# Side-chain choices in a minibinder for human Tie-1

The target is a fibronectin type-III domain of human Tie-1, a receptor tyrosine kinase of endothelial cells. The binding site is mostly loop, rich in leucine, valine and proline, with a small contribution from a strand.

Target sequence: QPWLEGWHVEGTDRLRVSWSLPLVPGPLVGDGFLLRLWDGTRGQERRENVSSPQARTALLTGLTPGTHYQLDVQLYHCTLLGPASPPAHVLLPPS

Starting binder, 70 residues long: SEKDEEKRRMMRPLEENLRRILRMVDEAAAEARAAEEGGGEAPYTLREISQTRQYLKDFFGSLLEQVAAQ

Backbone model:
């Protein structure tokens, strides 16, 4: 599975995320990454697709200040999802 | 059945790539083992290689489970 390496809140409504995979000679497996955000306050899920298996960072925008998010990342191939990272728990500060 | 055929078609290129990757991993493991014994250098440590094998097992296993559970 991937590992979330870090995340940073940028501004009031954005989250910069980075992740890693075990070392392999190039990303010869998978088509990209799916980031899942669960809004614990509203019980809603958001999915962001990163269509590059070499990607290791993404900027998530349009988030809600003052919200507790649960975040994970998983590699995918076609429509099949690989194992998700352990979740991160992120609280966006109120604006 | 047509869904089974489509999933098999999706998996075939991945399986072929996996075999190639596993051969590369085995070669890297032999290099790392030789470097440890002889004091030379290798591009990956045995720990990194073990992590790579585990990742490939988990990823491929997860995909096979999804295909089997249809």

One side of the site is the target loop from Leu21 to Val29, with Gln1 nearby. The other includes the target's strand residues Leu75 and Tyr76 and the following loop through Pro83. The binder meets this surface with two helices and the loop between them.

All structures and binding effects described here are computed predictions, not measurements. Each trial makes one mutation in the best design so far and is compared with that design.

## Helix 1 and the neighboring face of helix 2

Q: In trial 1, binder Ile21 to Tyr puts an aromatic ring on helix 1. What follows?

A: Predicted stability is about the same, so Ile21 stays. Isoleucine rests against target Leu28 and Val29, whereas tyrosine contacts Pro27 and Val29 and hydrogen bonds to the Leu28 backbone. Elsewhere, binder Tyr44 gains a hydrogen bond to the backbone of target Pro25, while binder Met24 loses contact with that proline. The gains and losses may cancel.

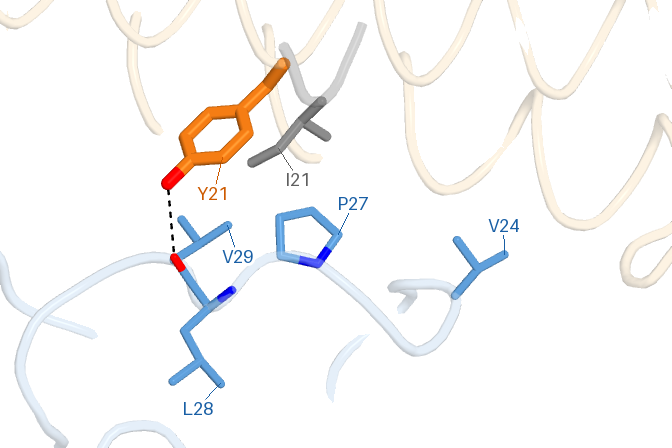
Binder Ile21 to Tyr, with the old side chain gray, the new one orange, and target Val24, Pro27, Leu28 and Val29 blue. Throughout, dashed lines are the polar contacts of just the one model drawn; the text counts only contacts that most of the models share.

Q: Trial 2 changes binder Met10 to Gln, earlier in helix 1. How does the complex respond?

A: The mutation is predicted to destabilize the complex and is dropped. Methionine lies against target Cys78, and the glutamine variant has no reliably modelled binding position. Glutamine is similar in length but ends in a polar amide, which may suit this sulfur-containing neighbor less well.

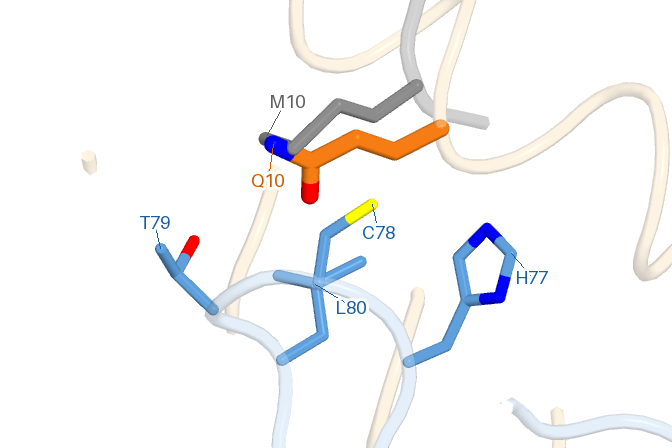
Binder Met10 to Gln, with target His77, Cys78, Thr79 and Leu80.

Q: What does binder Leu14 to Ile, an exchange of isomers on helix 1, do in trial 3?

A: It is predicted to destabilize the complex, and Leu14 remains. Leucine contacts target His77, but the variant's placement is too uncertain to compare contacts. Isoleucine branches closer to the backbone and favors helices less, so shape or helix stability could be responsible.

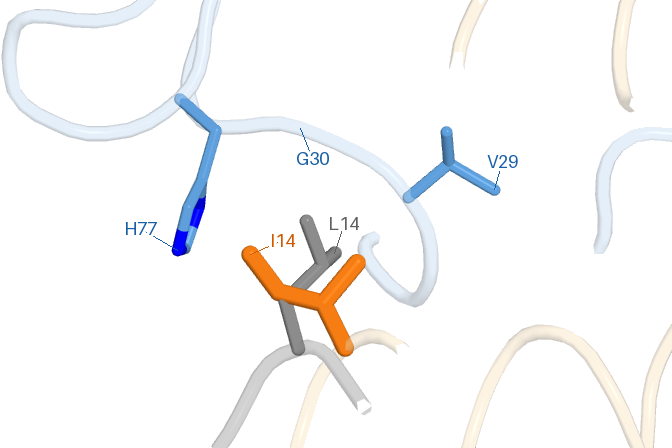
Binder Leu14 to Ile, with target Val29, Gly30 and His77.

Q: Trial 4 turns to helix 2 with binder Leu56 to Tyr. What is the effect?

A: A less stable complex is predicted, so leucine is kept. Leu56 only grazes target Val29, and no dependable arrangement emerges for the tyrosine variant. Light contact need not mean spare room: the larger, rigid ring may be hard to accommodate here.

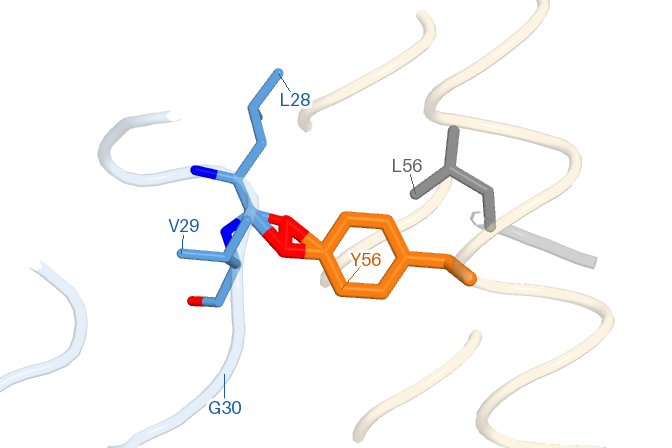
Binder Leu56 to Tyr, with target Leu28, Val29 and Gly30.

Q: How does binder Met10 to Arg fare in trial 5?

A: Arginine is predicted to destabilize the complex, and Met10 stays. The variant cannot be placed with confidence, so what replaces the contact with target Cys78 is unknown. Together with glutamine, it suggests that this design prefers a nonpolar side chain here to a polar or charged one.

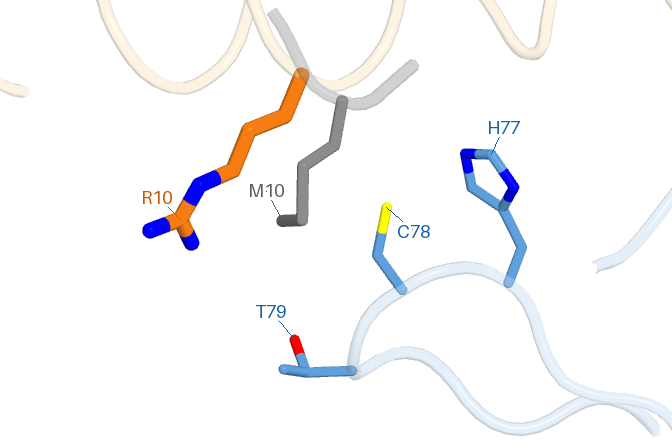
Binder Met10 to Arg, overlaid on the earlier design's pose, with target His77, Cys78 and Thr79.

## The proline-rich loop and its surroundings

Q: In trial 6, binder Tyr55 to Phe removes a hydroxyl group from helix 2. What happens?

A: This is predicted to stabilize the complex greatly, and it becomes the best design so far. Tyrosine contacts target Gln1, Leu21 and Pro22. Phenylalanine keeps these and adds Leu23 and Leu75, while binder Leu56 also reaches target Leu23. A hydroxyl is costly to bury without a hydrogen-bond partner, so removing it plausibly lets the ring settle among the leucines.

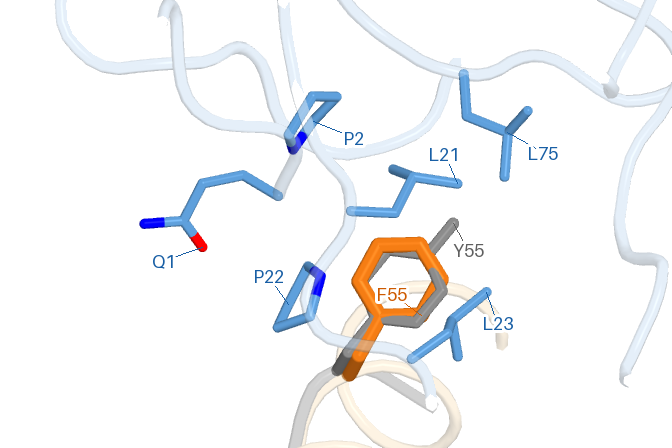
Binder Tyr55 to Phe, with target Gln1, Pro2, Leu21, Pro22, Leu23 and Leu75.

Q: Trial 7 makes binder Ile21 to Tyr with Phe55 now present. What is the result?

A: A large stabilization is predicted, and Tyr21 is carried forward. Isoleucine here touches target Pro27 and Val29. Tyrosine retains both, adds Val24, and hydrogen bonds to the backbones of Pro27 and Leu28. Binder Met24, Val25 and Tyr44 gain contacts with target Pro27, Pro25 and Leu23, respectively.

Meanwhile, binder Met10 loses its backbone hydrogen bond to target His77 and its contact with Cys78, and binder Leu14 loosens from His77. The grip appears to shift toward the proline-rich loop. Since the same mutation is neutral in trial 1, its predicted benefit depends on the change at position 55.

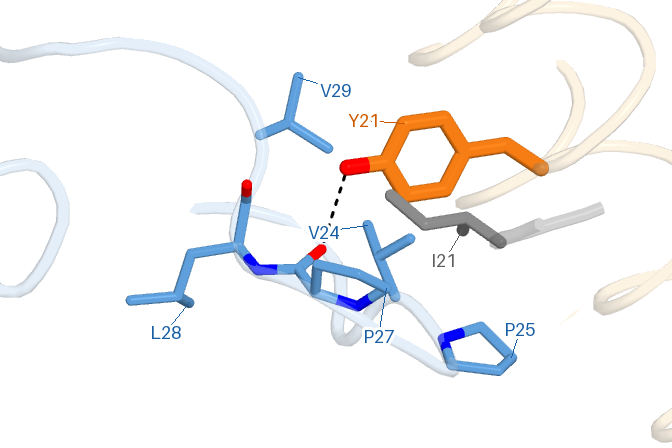
Binder Ile21 to Tyr, with target Val24, Pro25, Pro27, Leu28 and Val29.

Q: What comes of binder Leu14 to Arg in trial 8?

A: It is predicted to destabilize the complex severely and is discarded. Leu14 now only brushes target His77 and Leu80, and the arginine variant has no trustworthy placement. Such light contacts do not explain so large an effect, although a long, charged side chain might disturb the binder's own packing.

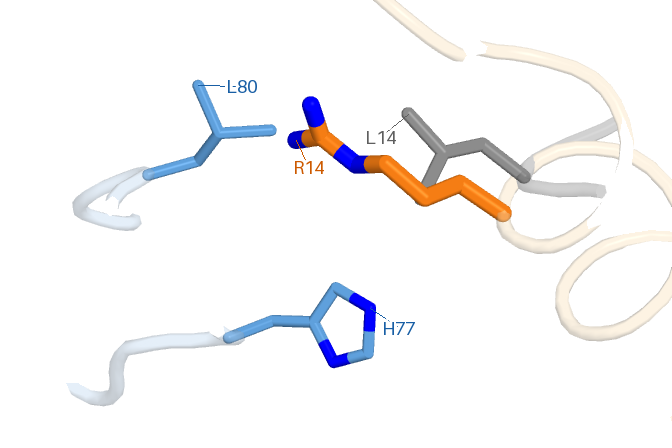
Binder Leu14 to Arg, overlaid on the earlier design's pose, with target His77 and Leu80.

## Along helix 2

Q: Trial 9 shortens binder Gln51 to Ala. What does that do?

A: The predicted stability hardly moves, and Gln51 is retained. Both side chains make only glancing contact with target Pro22, so the glutamine amide seems to contribute little to the interface.

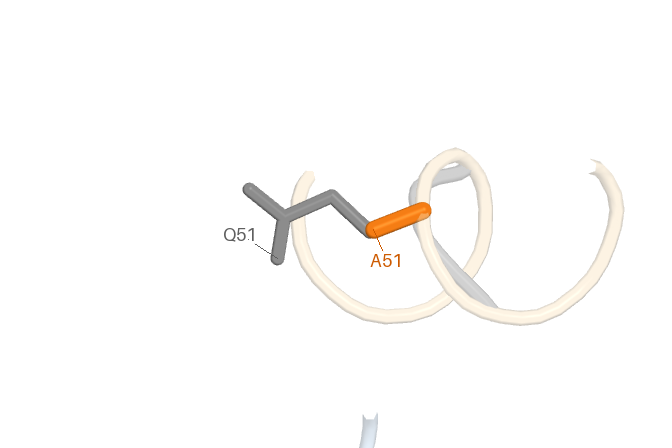
Binder Gln51 to Ala, with no target residue close enough to be drawn.

Q: One position along, trial 10 changes binder Thr52 to Ala. How does it compare?

A: Alanine is predicted to stabilize the complex and joins the best design so far. Threonine hydrogen bonds to the backbone of target Leu23 and contacts Val24, while alanine keeps only the Val24 contact. The contacts alone therefore do not explain the gain. Alanine's smaller size and stronger preference for helices may outweigh the lost bond.

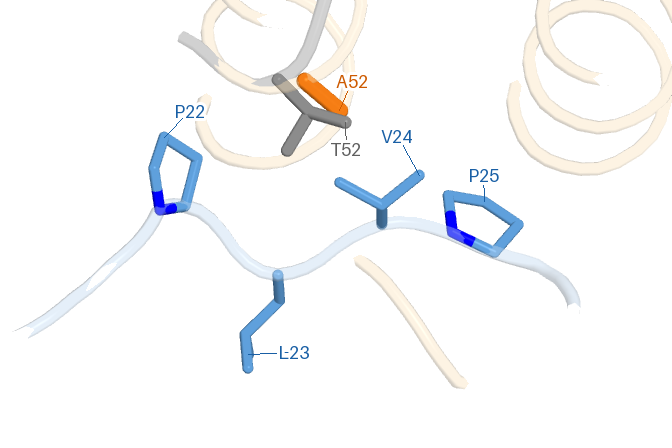
Binder Thr52 to Ala, with target Pro22, Leu23, Val24 and Pro25.

Q: What is the effect of binder Ser62 to Arg in trial 11?

A: The complex is predicted to be about as stable as before, so Ser62 stays. Serine touches target Pro83, and arginine extends this to Gly82. Binder Leu63 also gains contact with target Leu81, and binder Gln66 with Leu80 and Leu81. The cost of restraining a long, flexible side chain may offset the added contact.

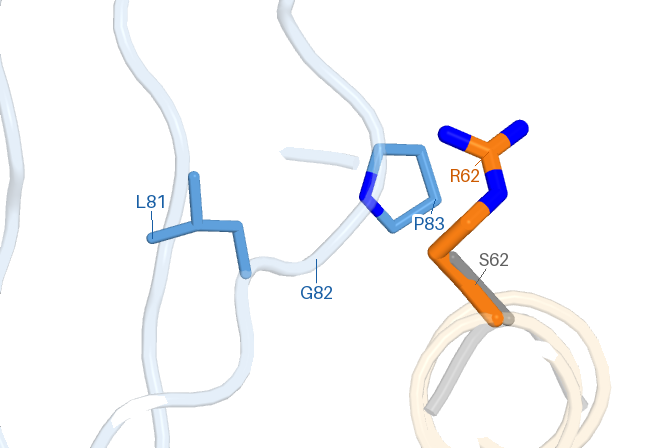
Binder Ser62 to Arg, with target Leu81, Gly82 and Pro83.

Q: Trial 12 exchanges one hydrophobic residue for another, binder Phe55 to Ile. What follows?

A: A large destabilization is predicted, and Phe55 is kept. Its ring now spans target Gln1, Leu21, Pro22, Val24, Val29 and Leu75, linking both sides of the site. How the isoleucine variant would sit is unclear. Hydrophobicity alone seems insufficient, probably because a short, branched side chain cannot fill the space of a flat ring.

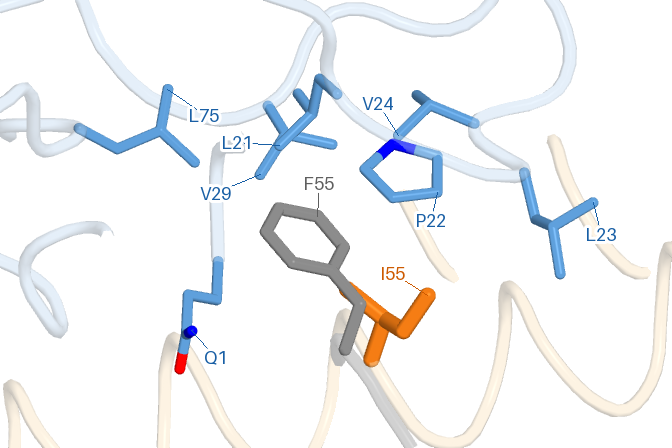
Binder Phe55 to Ile, with target Gln1, Leu21, Pro22, Leu23, Val24, Val29 and Leu75.

Q: How does binder Ile49 to Val affect the complex in trial 13?

A: No appreciable change in stability is predicted, and Ile49 remains. Neither residue keeps a consistent contact with the target. Valine is also branched and nonpolar, so it presumably fills much the same role within the binder.

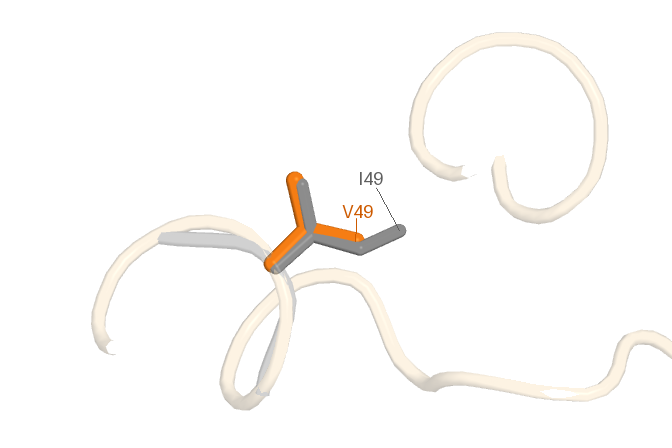
Binder Ile49 to Val, with no target residue near enough to be shown.

## Around target Leu80 and the Pro22 to Val29 stretch

Q: Trial 14 changes the binder's last residue, Gln70 to Phe. What happens?

A: Predicted stability stays level, so the mutation is not adopted. Both residues, just beyond helix 2, merely skim target Leu80. A ring could in principle pack against leucine, but the chain end may be too mobile to hold it there.

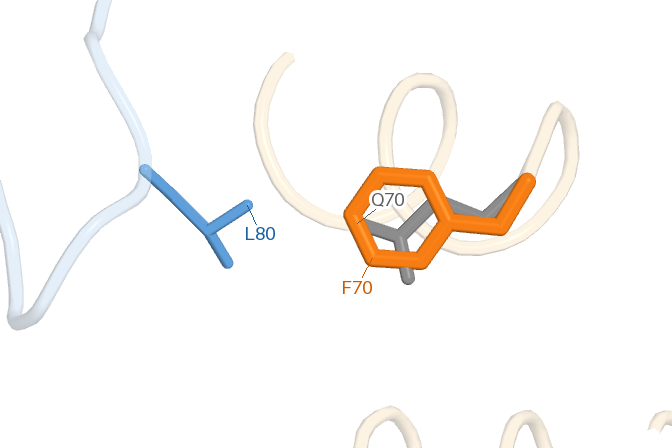
Binder Gln70 to Phe, with target Leu80.

Q: Back on helix 1, what does binder Tyr21 to Leu do in trial 15?

A: It leaves predicted stability about the same, and Tyr21 stays. Tyrosine contacts target Val24, Pro27 and Val29 and hydrogen bonds to the Pro27 and Leu28 backbones. Leucine keeps only the packing against Pro27, while binder Ser62 gains a hydrogen bond to the backbone of target Leu81. That bond, or leucine's good fit to a helix, may compensate. Despite trial 7, tyrosine's hydrogen bonds appear dispensable in this design.

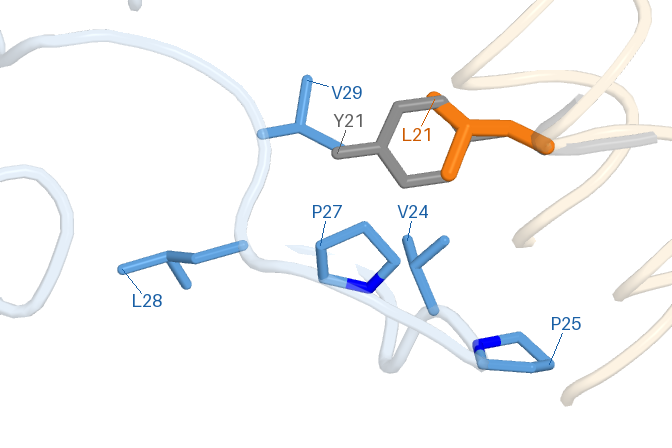
Binder Tyr21 to Leu, with target Val24, Pro25, Pro27, Leu28 and Val29.

Q: Trial 16 repeats binder Gln51 to Ala, now beside Ala52. What is the outcome?

A: The prediction is again neutral, and glutamine is kept. Either residue still only grazes target Pro22, so the neighboring mutation seems to give this position no new role.

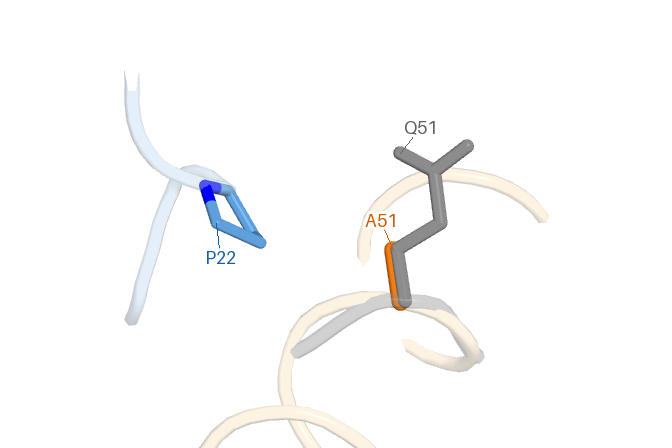
Binder Gln51 to Ala, with target Pro22.

Q: In trial 17, binder Gln51 to Arg adds a positive charge. How does the complex respond?

A: Its predicted stability is essentially unchanged, and Gln51 remains. Arginine, like glutamine, makes marginal contact with target Pro22. Tolerance of small, polar and charged residues suggests that this position faces mostly solvent.

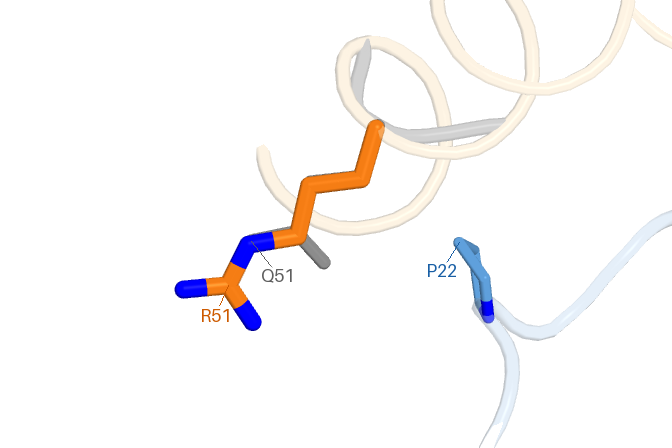
Binder Gln51 to Arg, with target Pro22.

Q: What results from binder Leu56 to Ala, on helix 2, in trial 18?

A: The mutation is predicted to destabilize the complex strongly and is rejected. Leucine sits against target Val24, whereas alanine has no lasting target contact. Binder Tyr21 also loses its packing against target Pro27 and its hydrogen bonds to the Pro27 and Leu28 backbones.

Trial 15 suggests that those bonds alone cannot account for the loss, so Leu56 may support the fit of the loop more broadly. With tyrosine also unfavorable here in the starting design, a medium-sized nonpolar residue seems to suit this position.

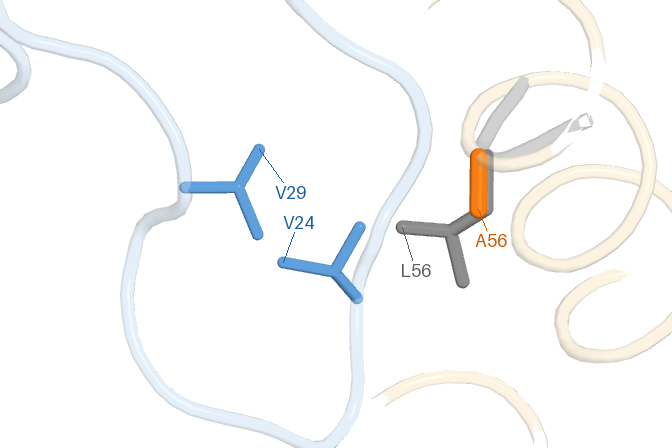
Binder Leu56 to Ala, with target Val24 and Val29.

Q: How does binder Gln70 to Met fare in trial 19?

A: It is predicted neither to stabilize nor to destabilize the complex appreciably, so Gln70 stays. Methionine, like glutamine, just brushes target Leu80. A flexible hydrophobic side chain seems to find no more purchase here than the aromatic one.

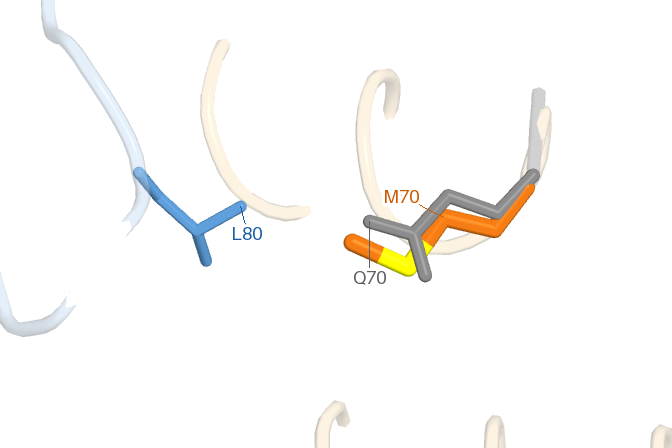
Binder Gln70 to Met, with target Leu80.

## The whole interface

The best design overall comes from trial 10 and combines Tyr55 to Phe, Ile21 to Tyr and Thr52 to Ala. Its interface is modelled with confidence, and its complex is predicted to be far more stable than that of the starting design.

Final binder sequence: SEKDEEKRRMMRPLEENLRRYLRMVDEAAAEARAAEEGGGEAPYTLREISQARQFLKDFFGSLLEQVAAQ

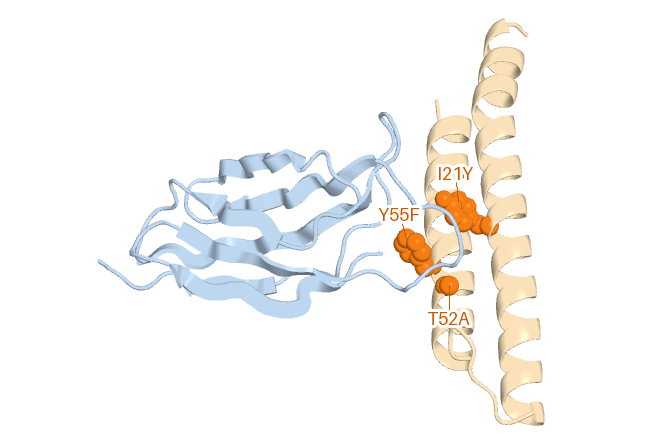
The whole final complex, with the target pale blue, the binder pale orange, and side chains that differ from the start as orange spheres.

The predictions favor a largely nonpolar face centered on helix 2. Binder position 55 does best with an aromatic ring lacking a hydroxyl, position 56 with leucine rather than a much smaller or larger residue, and position 52 with a small alanine against target Val24. On helix 1, Tyr21 suits the proline-rich loop once Phe55 is present, and leucine does about as well in the final design.

Binder Met24, Val25 and Tyr44 cover more of that loop, and Phe60 meets target Val29. Binder Phe59 bridges target Val29 and the region around Leu75, while binder Ser62, Leu63, Gln66 and Val67 line the target loop from His77 to Pro83. Of these binder residues only Ser62 is varied, so the preferences of the others remain untested.

The predictions disfavor isoleucine or tyrosine at binder position 55, alanine or tyrosine at 56, isoleucine or arginine at 14 and, at least in the starting design, glutamine or arginine at 10. The mutations tried at 49, 51, 62 and 70 make little difference. Overall, they favor closely fitted nonpolar side chains at the center of the site over extra bulk or charge at its rim.